# Reading a nanobody interface, mutation by mutation

The target is the cyanophage baseplate Pam3 plug gp18 domain-containing protein from Formicincola oecophyllae.

Target sequence: MITIYFEPSQYTAPPFQFSCALAEDNMTVSITWNAAAGRWYFRLQDGSFETLLYRPLIASPVDYDFNLVAGLSASSIVFREATQMFEITP

Starting nanobody, numbered sequentially along the chain: QVQLQESGGGLVQAGGSLRLSCVASGRVTSILQSVWFRQAPGKERKFVAAIAGESITYAESVKGRFTISRDNAKNTVHLQMNSLKPEDTAVYYCHSSFEGLSDSYWGKGTQVTVSS

In silico complex, binder last:
């Protein structure tokens, strides 16, 4: 399991971004502040930088895994609230 | 697998400086992200500083006093800590993720104690 720490900052540019290898492709994860919604958003891009998913960043509590890429990938990406880490199972 | 080892901690008087190092050994690849955390006794682990590629981020409480850097040739990440305060007293941990590896790693921690 790969863990990537996210430090929230509404005023920081450029957006927080990392690459990870999922079962289907090498992907790029971006976390951006959506001012209209007043919250962080999760973006997943494939190896051609095509956006596959753009959704609110939903945190998982300690006892439940909300898979951000459920139905899209055989891999999982969970954002753990207590640690502020993405938990990536390729 | 990779092992991370912190060093450079110790006892220092307020206003002093320390330089922490986190050395990666084993099957090391390019660093994807490295993060310094600290944990005071009875407290939650807290973010200090992160480096990922050319992106650097600091916790507000250390901004302007601490500098994170890396030496890719030595697989080492540094934390230069200046103008130390008693509030900086903690065990400092490094956490690193590596390109192409299936795990992320923690160091064992190094104690920093700042006396007034």
């Amino acid at each position: 399991m790969i863990t990537i720490y996210f430090e929230p900052s509404q005023y920081t540019a450029p957006p927080f971004q990392f690459s990870c290898a999922l079962a289907e492709d090498n992907m790029t994860v971006s976390i951006t502040w959506n001012a209209a919604a007043g919250r962080w958003y999760f973006r997943l891009q494939d190896g051609s930088f095509e956006t596959l998913l753009y959704r609110p960043l939903i945190a998982s509590p300690v006892d439940y895994d909300f898979n951000l890429v459920a139905g899209l990938s055989a891999s999982s990406i969970v954002f753990r609230e207590a640690t502020q880490m993405f938990e990536i199972t390729p | 697998q990779v092992q991370l080892q912190e060093s450079g901690g110790g006892l220092v008087q307020a206003g002093g400086s320390l330089r922490l190092s986190c050395v990666a050994s084993g099957r090391v690849t390019s660093i994807l992200q490295s993060v310094w955390f600290r944990q005071a006794p009875g407290k939650e682990r807290k973010f200090v500083a992160a480096i990922a590629g050319e992106s650097i981020t600091y916790a507000e409480s250390v901004k302007g006093r601490f500098t994170i850097s890396r030496d890719n040739a030595k697989n080492t990440v540094h934390l230069q800590m200046n103008s130390l305060k008693p509030e900086d007293t903690a065990v400092y941990y490094c956490h690193s993720s590596f390109e192409g590896l299936s795990d992320s790693y923690w160091g064992k921690g190094t104690q920093v104690t700042v006396s007034s």

Every structure and outcome here is a computer prediction, with nothing measured in a lab.

## CDR1 and CDR3 along the target's first strand

Problem: True or false: mutating the binder's leucine 32 to isoleucine and valine 35 to serine is predicted to improve binding.

Solution: False, it ties, and the starting design remains the incumbent. Ile32 keeps leucine's contact with target Ile4 and adds Phe18. Ser35 only grazes target Tyr5, where valine sits snugly, and binder His95 loses target Met85. Gains and losses may cancel.

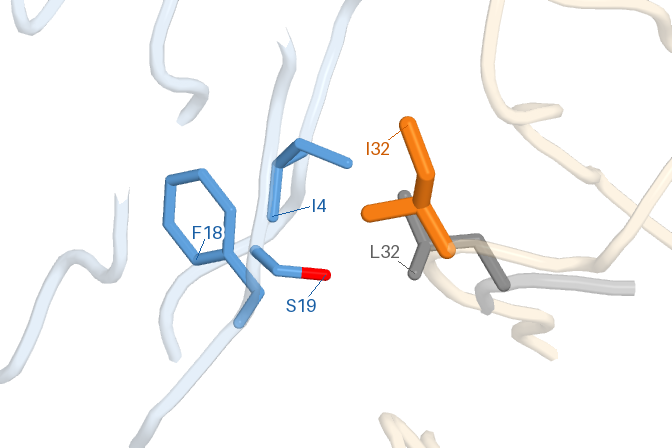
Leucine 32 to isoleucine near target Ile4, Phe18 and Ser19, with the old side chain gray, the new orange and the target blue. Dashes in these pictures mark polar contacts in a single prediction; only those that persist from model to model count as bonds in the text.

Problem: Can I order valine 35 to arginine with leucine 101 to tyrosine without worrying about losing binding?

Solution: No, predicted binding drops sharply, and no reliable complex emerges. Leu101 only brushes target Ile2, whereas Val35 rests against target Tyr5. A long, charged arginine there is the likelier culprit, though the pair cannot be separated.

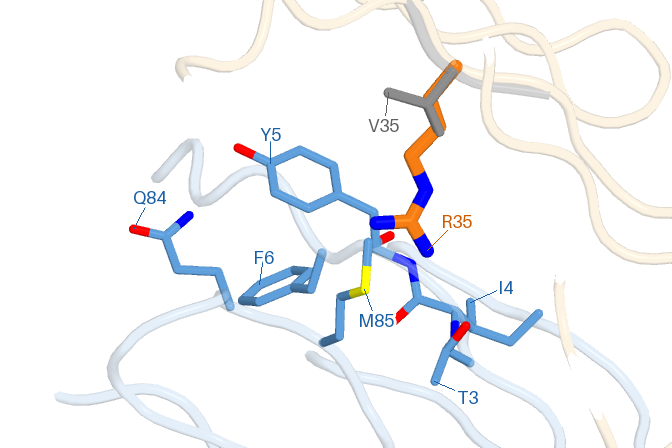
Valine 35 to arginine, overlaid on the incumbent's pose, near target Thr3, Tyr5 and Met85.

Problem: Does aspartate 103 to tyrosine enhance predicted affinity?

Solution: No, it diminishes it, and the binding mode becomes uncertain. Binder Asp103 hydrogen-bonds to the backbone of target Met1, a job that a bulky ring probably cannot take over from a short carboxylate.

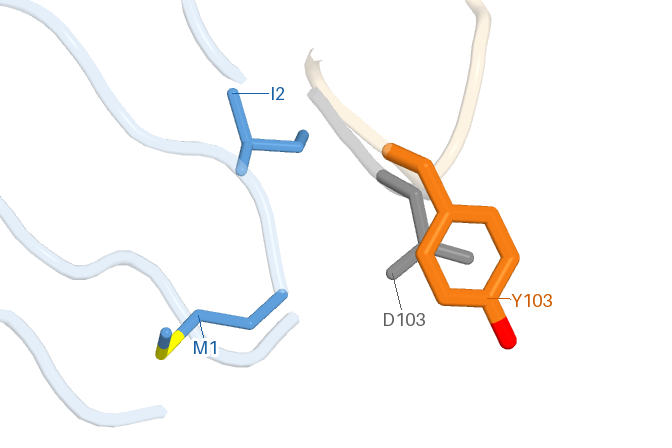
Aspartate 103 to tyrosine near target Met1 and Ile2.

Problem: Would ordering leucine 32 to glutamine give me a better predicted binder?

Solution: Yes, and it becomes the incumbent. Gln32 still lies against target Ile4, and its amide adds a hydrogen bond to the backbone of target Ser19, which leucine's side chain cannot make. That apparently outweighs binder Ser97 losing its bond to the target's Thr3 backbone.

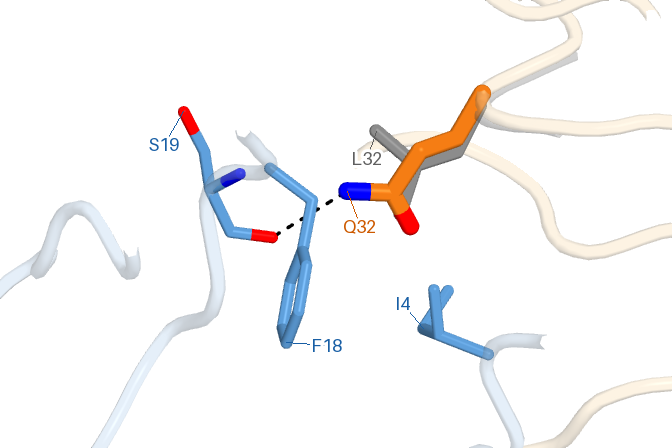
Leucine 32 to glutamine near target Ile4, Phe18 and Ser19.

Problem: True or false: valine 35 to leucine is expected to outperform the incumbent.

Solution: False, it falls far behind, with no dependable pose. Leucine is hydrophobic like valine but reaches farther, so the space against target Tyr5 appears tight. That fits the earlier tie with small serine and the loss with arginine.

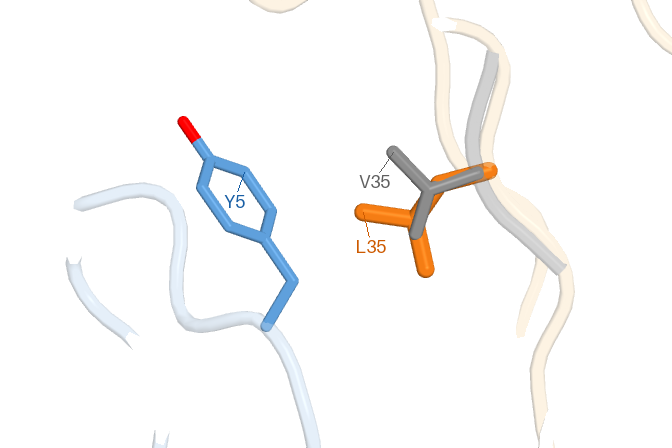
Valine 35 to leucine, overlaid on the incumbent's pose, beside target Tyr5.

Problem: Is glutamine 32 to tryptophan with serine 102 to aspartate safe to order?

Solution: No, modelled binding falls steeply and the docking is unresolved. Tryptophan replaces the amide that bonds to target Ser19 with a large ring, while aspartate puts a charge where binder Ser102 pairs with target Met1, backbone to backbone. Either could hurt.

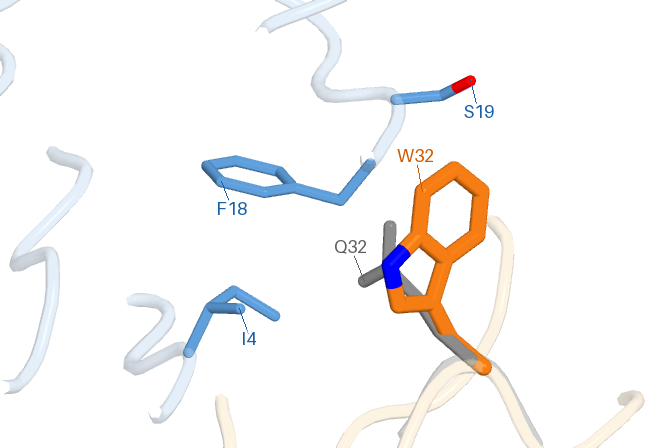
Glutamine 32 to tryptophan, overlaid on the incumbent's pose, near target Ile4, Phe18 and Ser19.

Problem: Does serine 102 to phenylalanine show enhanced predicted affinity?

Solution: No, it is diminished. Phe102 keeps the backbone bond to target Met1 and adds contact with target Pro90. The contacts don't explain the loss, a reminder that touching more of the target need not help.

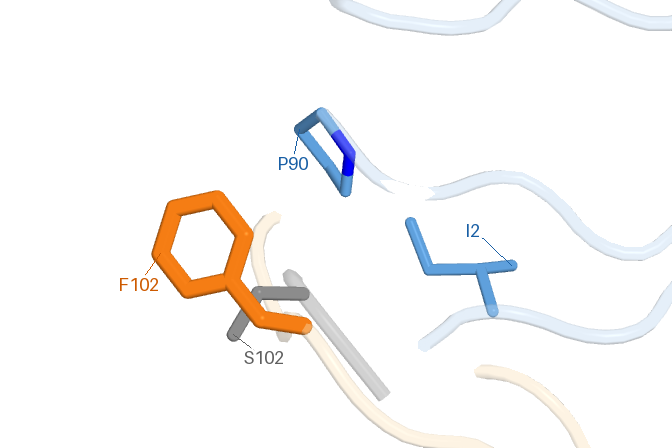
Serine 102 to phenylalanine near target Ile2 and Pro90.

Problem: Would glutamate 99 to tyrosine with serine 102 to arginine give me a better binder?

Solution: Yes, a better one by prediction, and both are carried forward. Glu99 has no stable target contact, Tyr99 just skims target Ser19, and Arg102 retains the backbone bond to target Met1. Both mutations make CDR3 less negative, which may help, but neither can be credited alone.

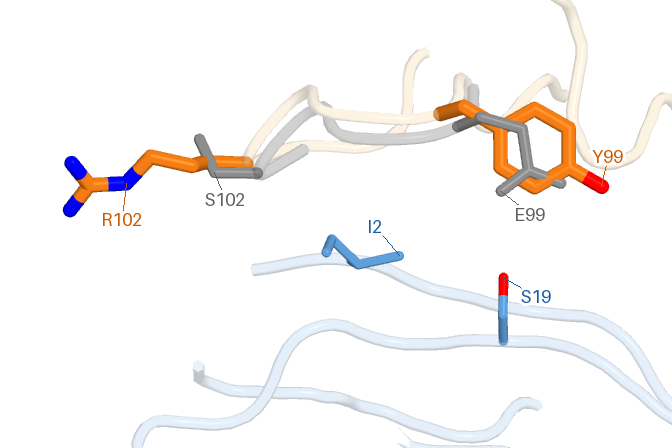
Serine 102 to arginine and glutamate 99 to tyrosine near target Ile2 and Ser19.

## CDR2 and CDR3, from Phe16 to Met1

Problem: True or false: threonine 29 to serine with alanine 52 to methionine is predicted to beat the incumbent.

Solution: True, and this variant takes over. Binder position 29 has no lasting target contact before or after. Neither does Ala52, but Met52 reaches target Phe16 and Phe18. Flexible, sulfur-bearing methionine suits aromatic rings, making it the probable, though unisolated, source of the gain.

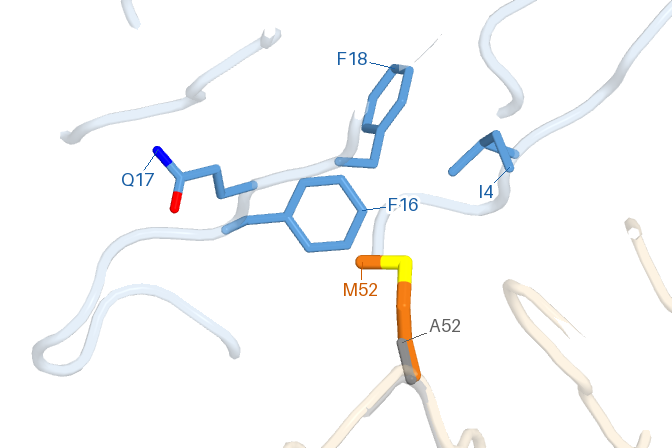
Alanine 52 to methionine near target Ile4, Phe16 and Phe18.

Problem: Can I order methionine 52 to phenylalanine with arginine 102 to aspartate without losing binding?

Solution: No, binding likely drops. Phe52 keeps target Phe16 and Phe18 and adds Ile4. Asp102 keeps its backbone bond, but neighboring Asp103 loses its own bond to target Met1. Adjacent negative charges may unsettle the loop, although the rigid ring could also contribute.

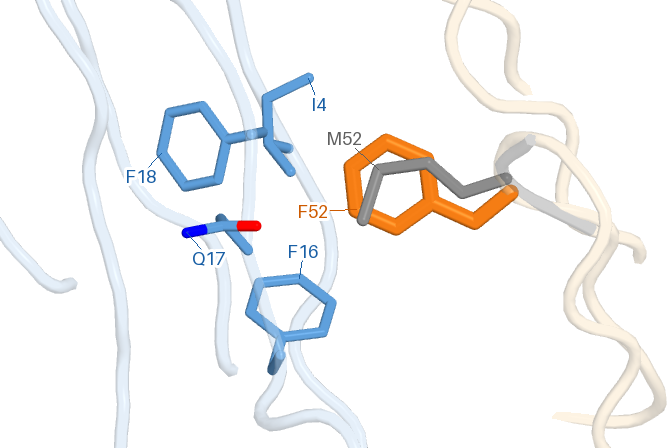
Methionine 52 to phenylalanine near target Ile4, Phe16 and Phe18.

Problem: Does threonine 57 to phenylalanine with arginine 102 to isoleucine enhance computed affinity?

Solution: No, it is greatly diminished, with no trustworthy pose. In the incumbent, Thr57 nestles against target Glu7 and Gln10 and hydrogen-bonds to the latter. Phenylalanine lacks that hydroxyl and may crowd this polar loop. Isoleucine, at the backbone pairing with target Met1, may share the blame.

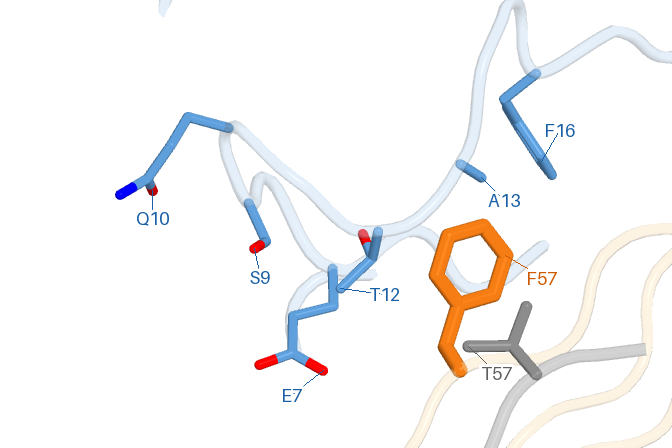
Threonine 57 to phenylalanine near target Glu7, Gln10 and Phe16.

Problem: Would ordering leucine 101 to tyrosine with arginine 102 to aspartate give me a better binder?

Solution: No, a worse one in the model. Tyr101, like leucine, hardly meets target Ile2. Asp102 keeps its backbone bond, but binder Asp103 again lets go of target Met1. The same loss with a different partner mutation points toward Asp102.

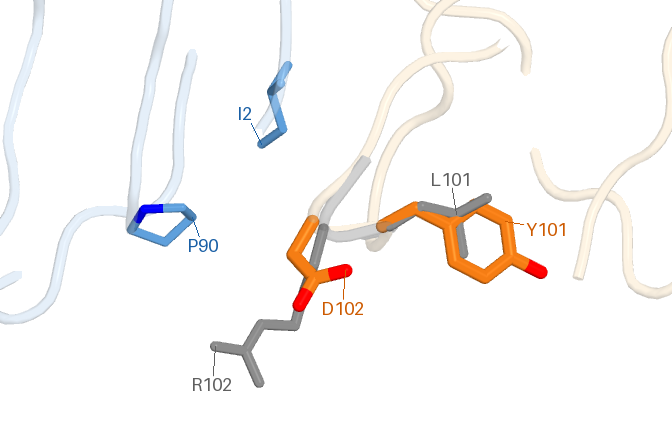
Arginine 102 to aspartate and leucine 101 to tyrosine near target Ile2 and Pro90.

## CDR1 and its neighbors around Ile4 and Tyr5

Problem: True or false: glutamine 32 to leucine with methionine 52 to isoleucine should outperform the incumbent.

Solution: False, it is predicted to do far worse, and its placement is uncertain. Leucine gives up the bond to target Ser19, and shorter, branched isoleucine may fit target Phe16 and Phe18 poorly. The starting design tolerates Leu32, so that reversal alone may not explain the whole drop.

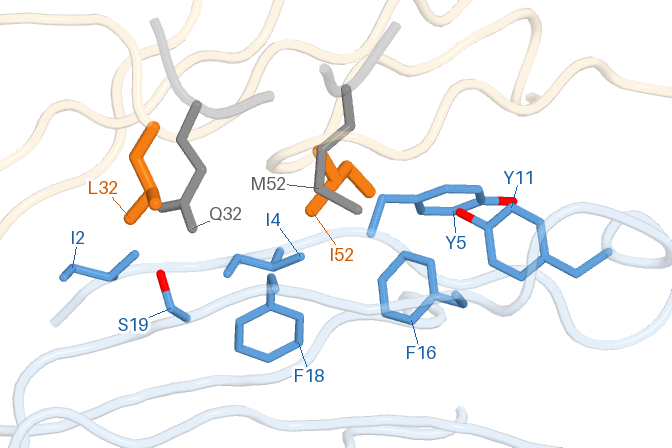
Methionine 52 to isoleucine and glutamine 32 to leucine near target Ile4, Phe16, Phe18 and Ser19.

Problem: Can I order glutamine 32 to leucine with aspartate 103 to leucine and keep binding?

Solution: No, expected binding plunges, and no convincing complex forms. Neither leucine can replace the side-chain hydrogen bonds to the backbones of target Ser19 and Met1. Earlier single mutations suggest that both polar residues matter.

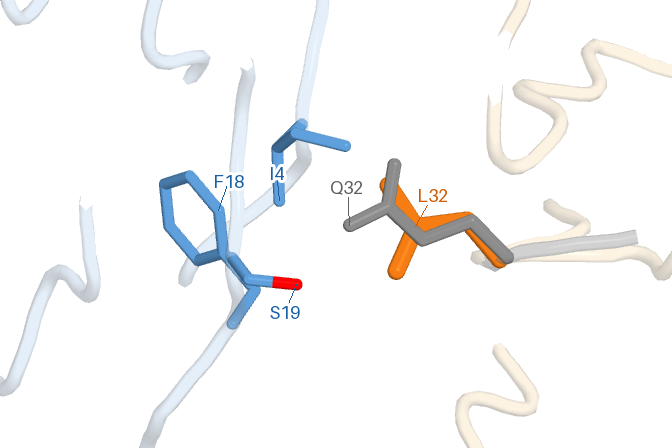
Glutamine 32 to leucine near target Ile4, Phe18 and Ser19.

Problem: Does glutamine 33 to methionine with methionine 52 to valine enhance predicted affinity?

Solution: No, it falls drastically, leaving the pose in doubt. Binder Gln33 lies against target Ile4 and Tyr5 and bonds to the Tyr5 backbone. Methionine offers similar size without the amide, and valine may fall short of target Phe16 and Phe18. Their separate effects are unknown.

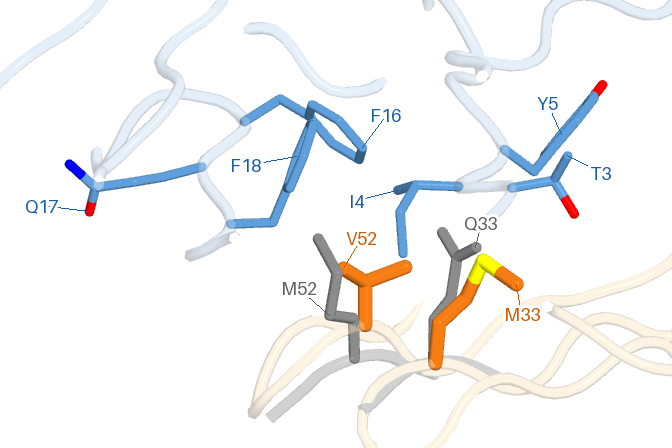
Glutamine 33 to methionine and methionine 52 to valine, overlaid on the incumbent's pose, near target Ile4, Tyr5, Phe16 and Phe18.

Problem: Would valine 35 to methionine with leucine 101 to arginine give me a better binder?

Solution: No, a much worse one by prediction, without a settled pose. Leu101 only skirts target Ile2, so suspicion falls on Met35, another longer side chain facing target Tyr5.

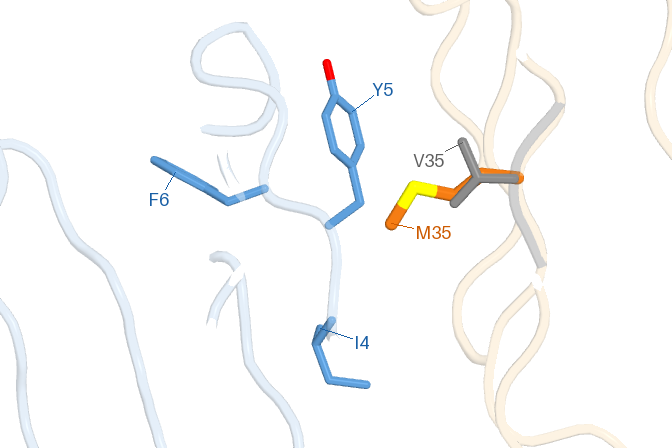
Valine 35 to methionine, overlaid on the incumbent's pose, near target Ile4, Tyr5 and Phe6.

## What the target wants

The best design carries Ser29, Gln32, Met52, Tyr99 and Arg102. It is predicted to bind far better than the start, with a confidently modelled interface.

Final sequence: QVQLQESGGGLVQAGGSLRLSCVASGRVSSIQQSVWFRQAPGKERKFVAAIMGESITYAESVKGRFTISRDNAKNTVHLQMNSLKPEDTAVYYCHSSFYGLRDSYWGKGTQVTVSS

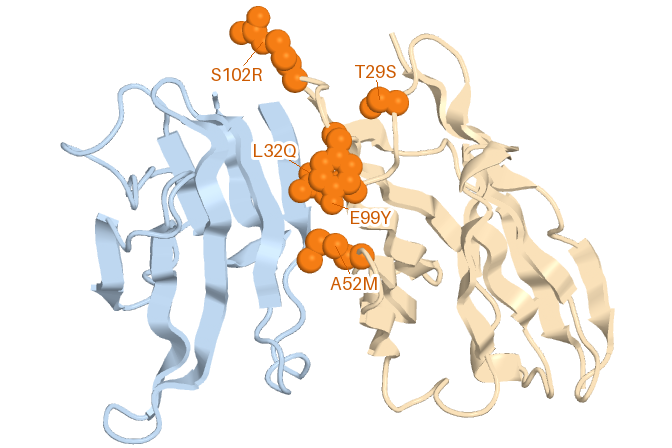
The final complex, target pale blue and binder pale orange, with side chains that differ from the start as orange spheres.

The predictions favor a binder that hydrogen-bonds to the target's strand backbone. Binder Gln32 and Gln33 cover target Ile4 while bonding to Ser19 and Tyr5, respectively. Binder Arg102, Asp103 and Ser104 hold target Met1, and His95 and Ser104 bond to target Thr3.

Around those bonds, they favor compact valine at binder position 35 against target Tyr5, flexible methionine at 52 against Phe16 and Phe18, and small, polar threonine at 57 by Glu7 and Gln10. Framework residues Phe37, Phe47 and Trp106, never mutated here, cover target Tyr5, Glu7 and Met85 between them.

The predictions argue against anything larger than valine at 35, aspartate or phenylalanine at 102, and trading the polar side chains at 32, 33, 57 or 103 for hydrophobic ones. The evidence for 33, 52, 57 and Asp102 is less direct, since it comes only from paired mutations.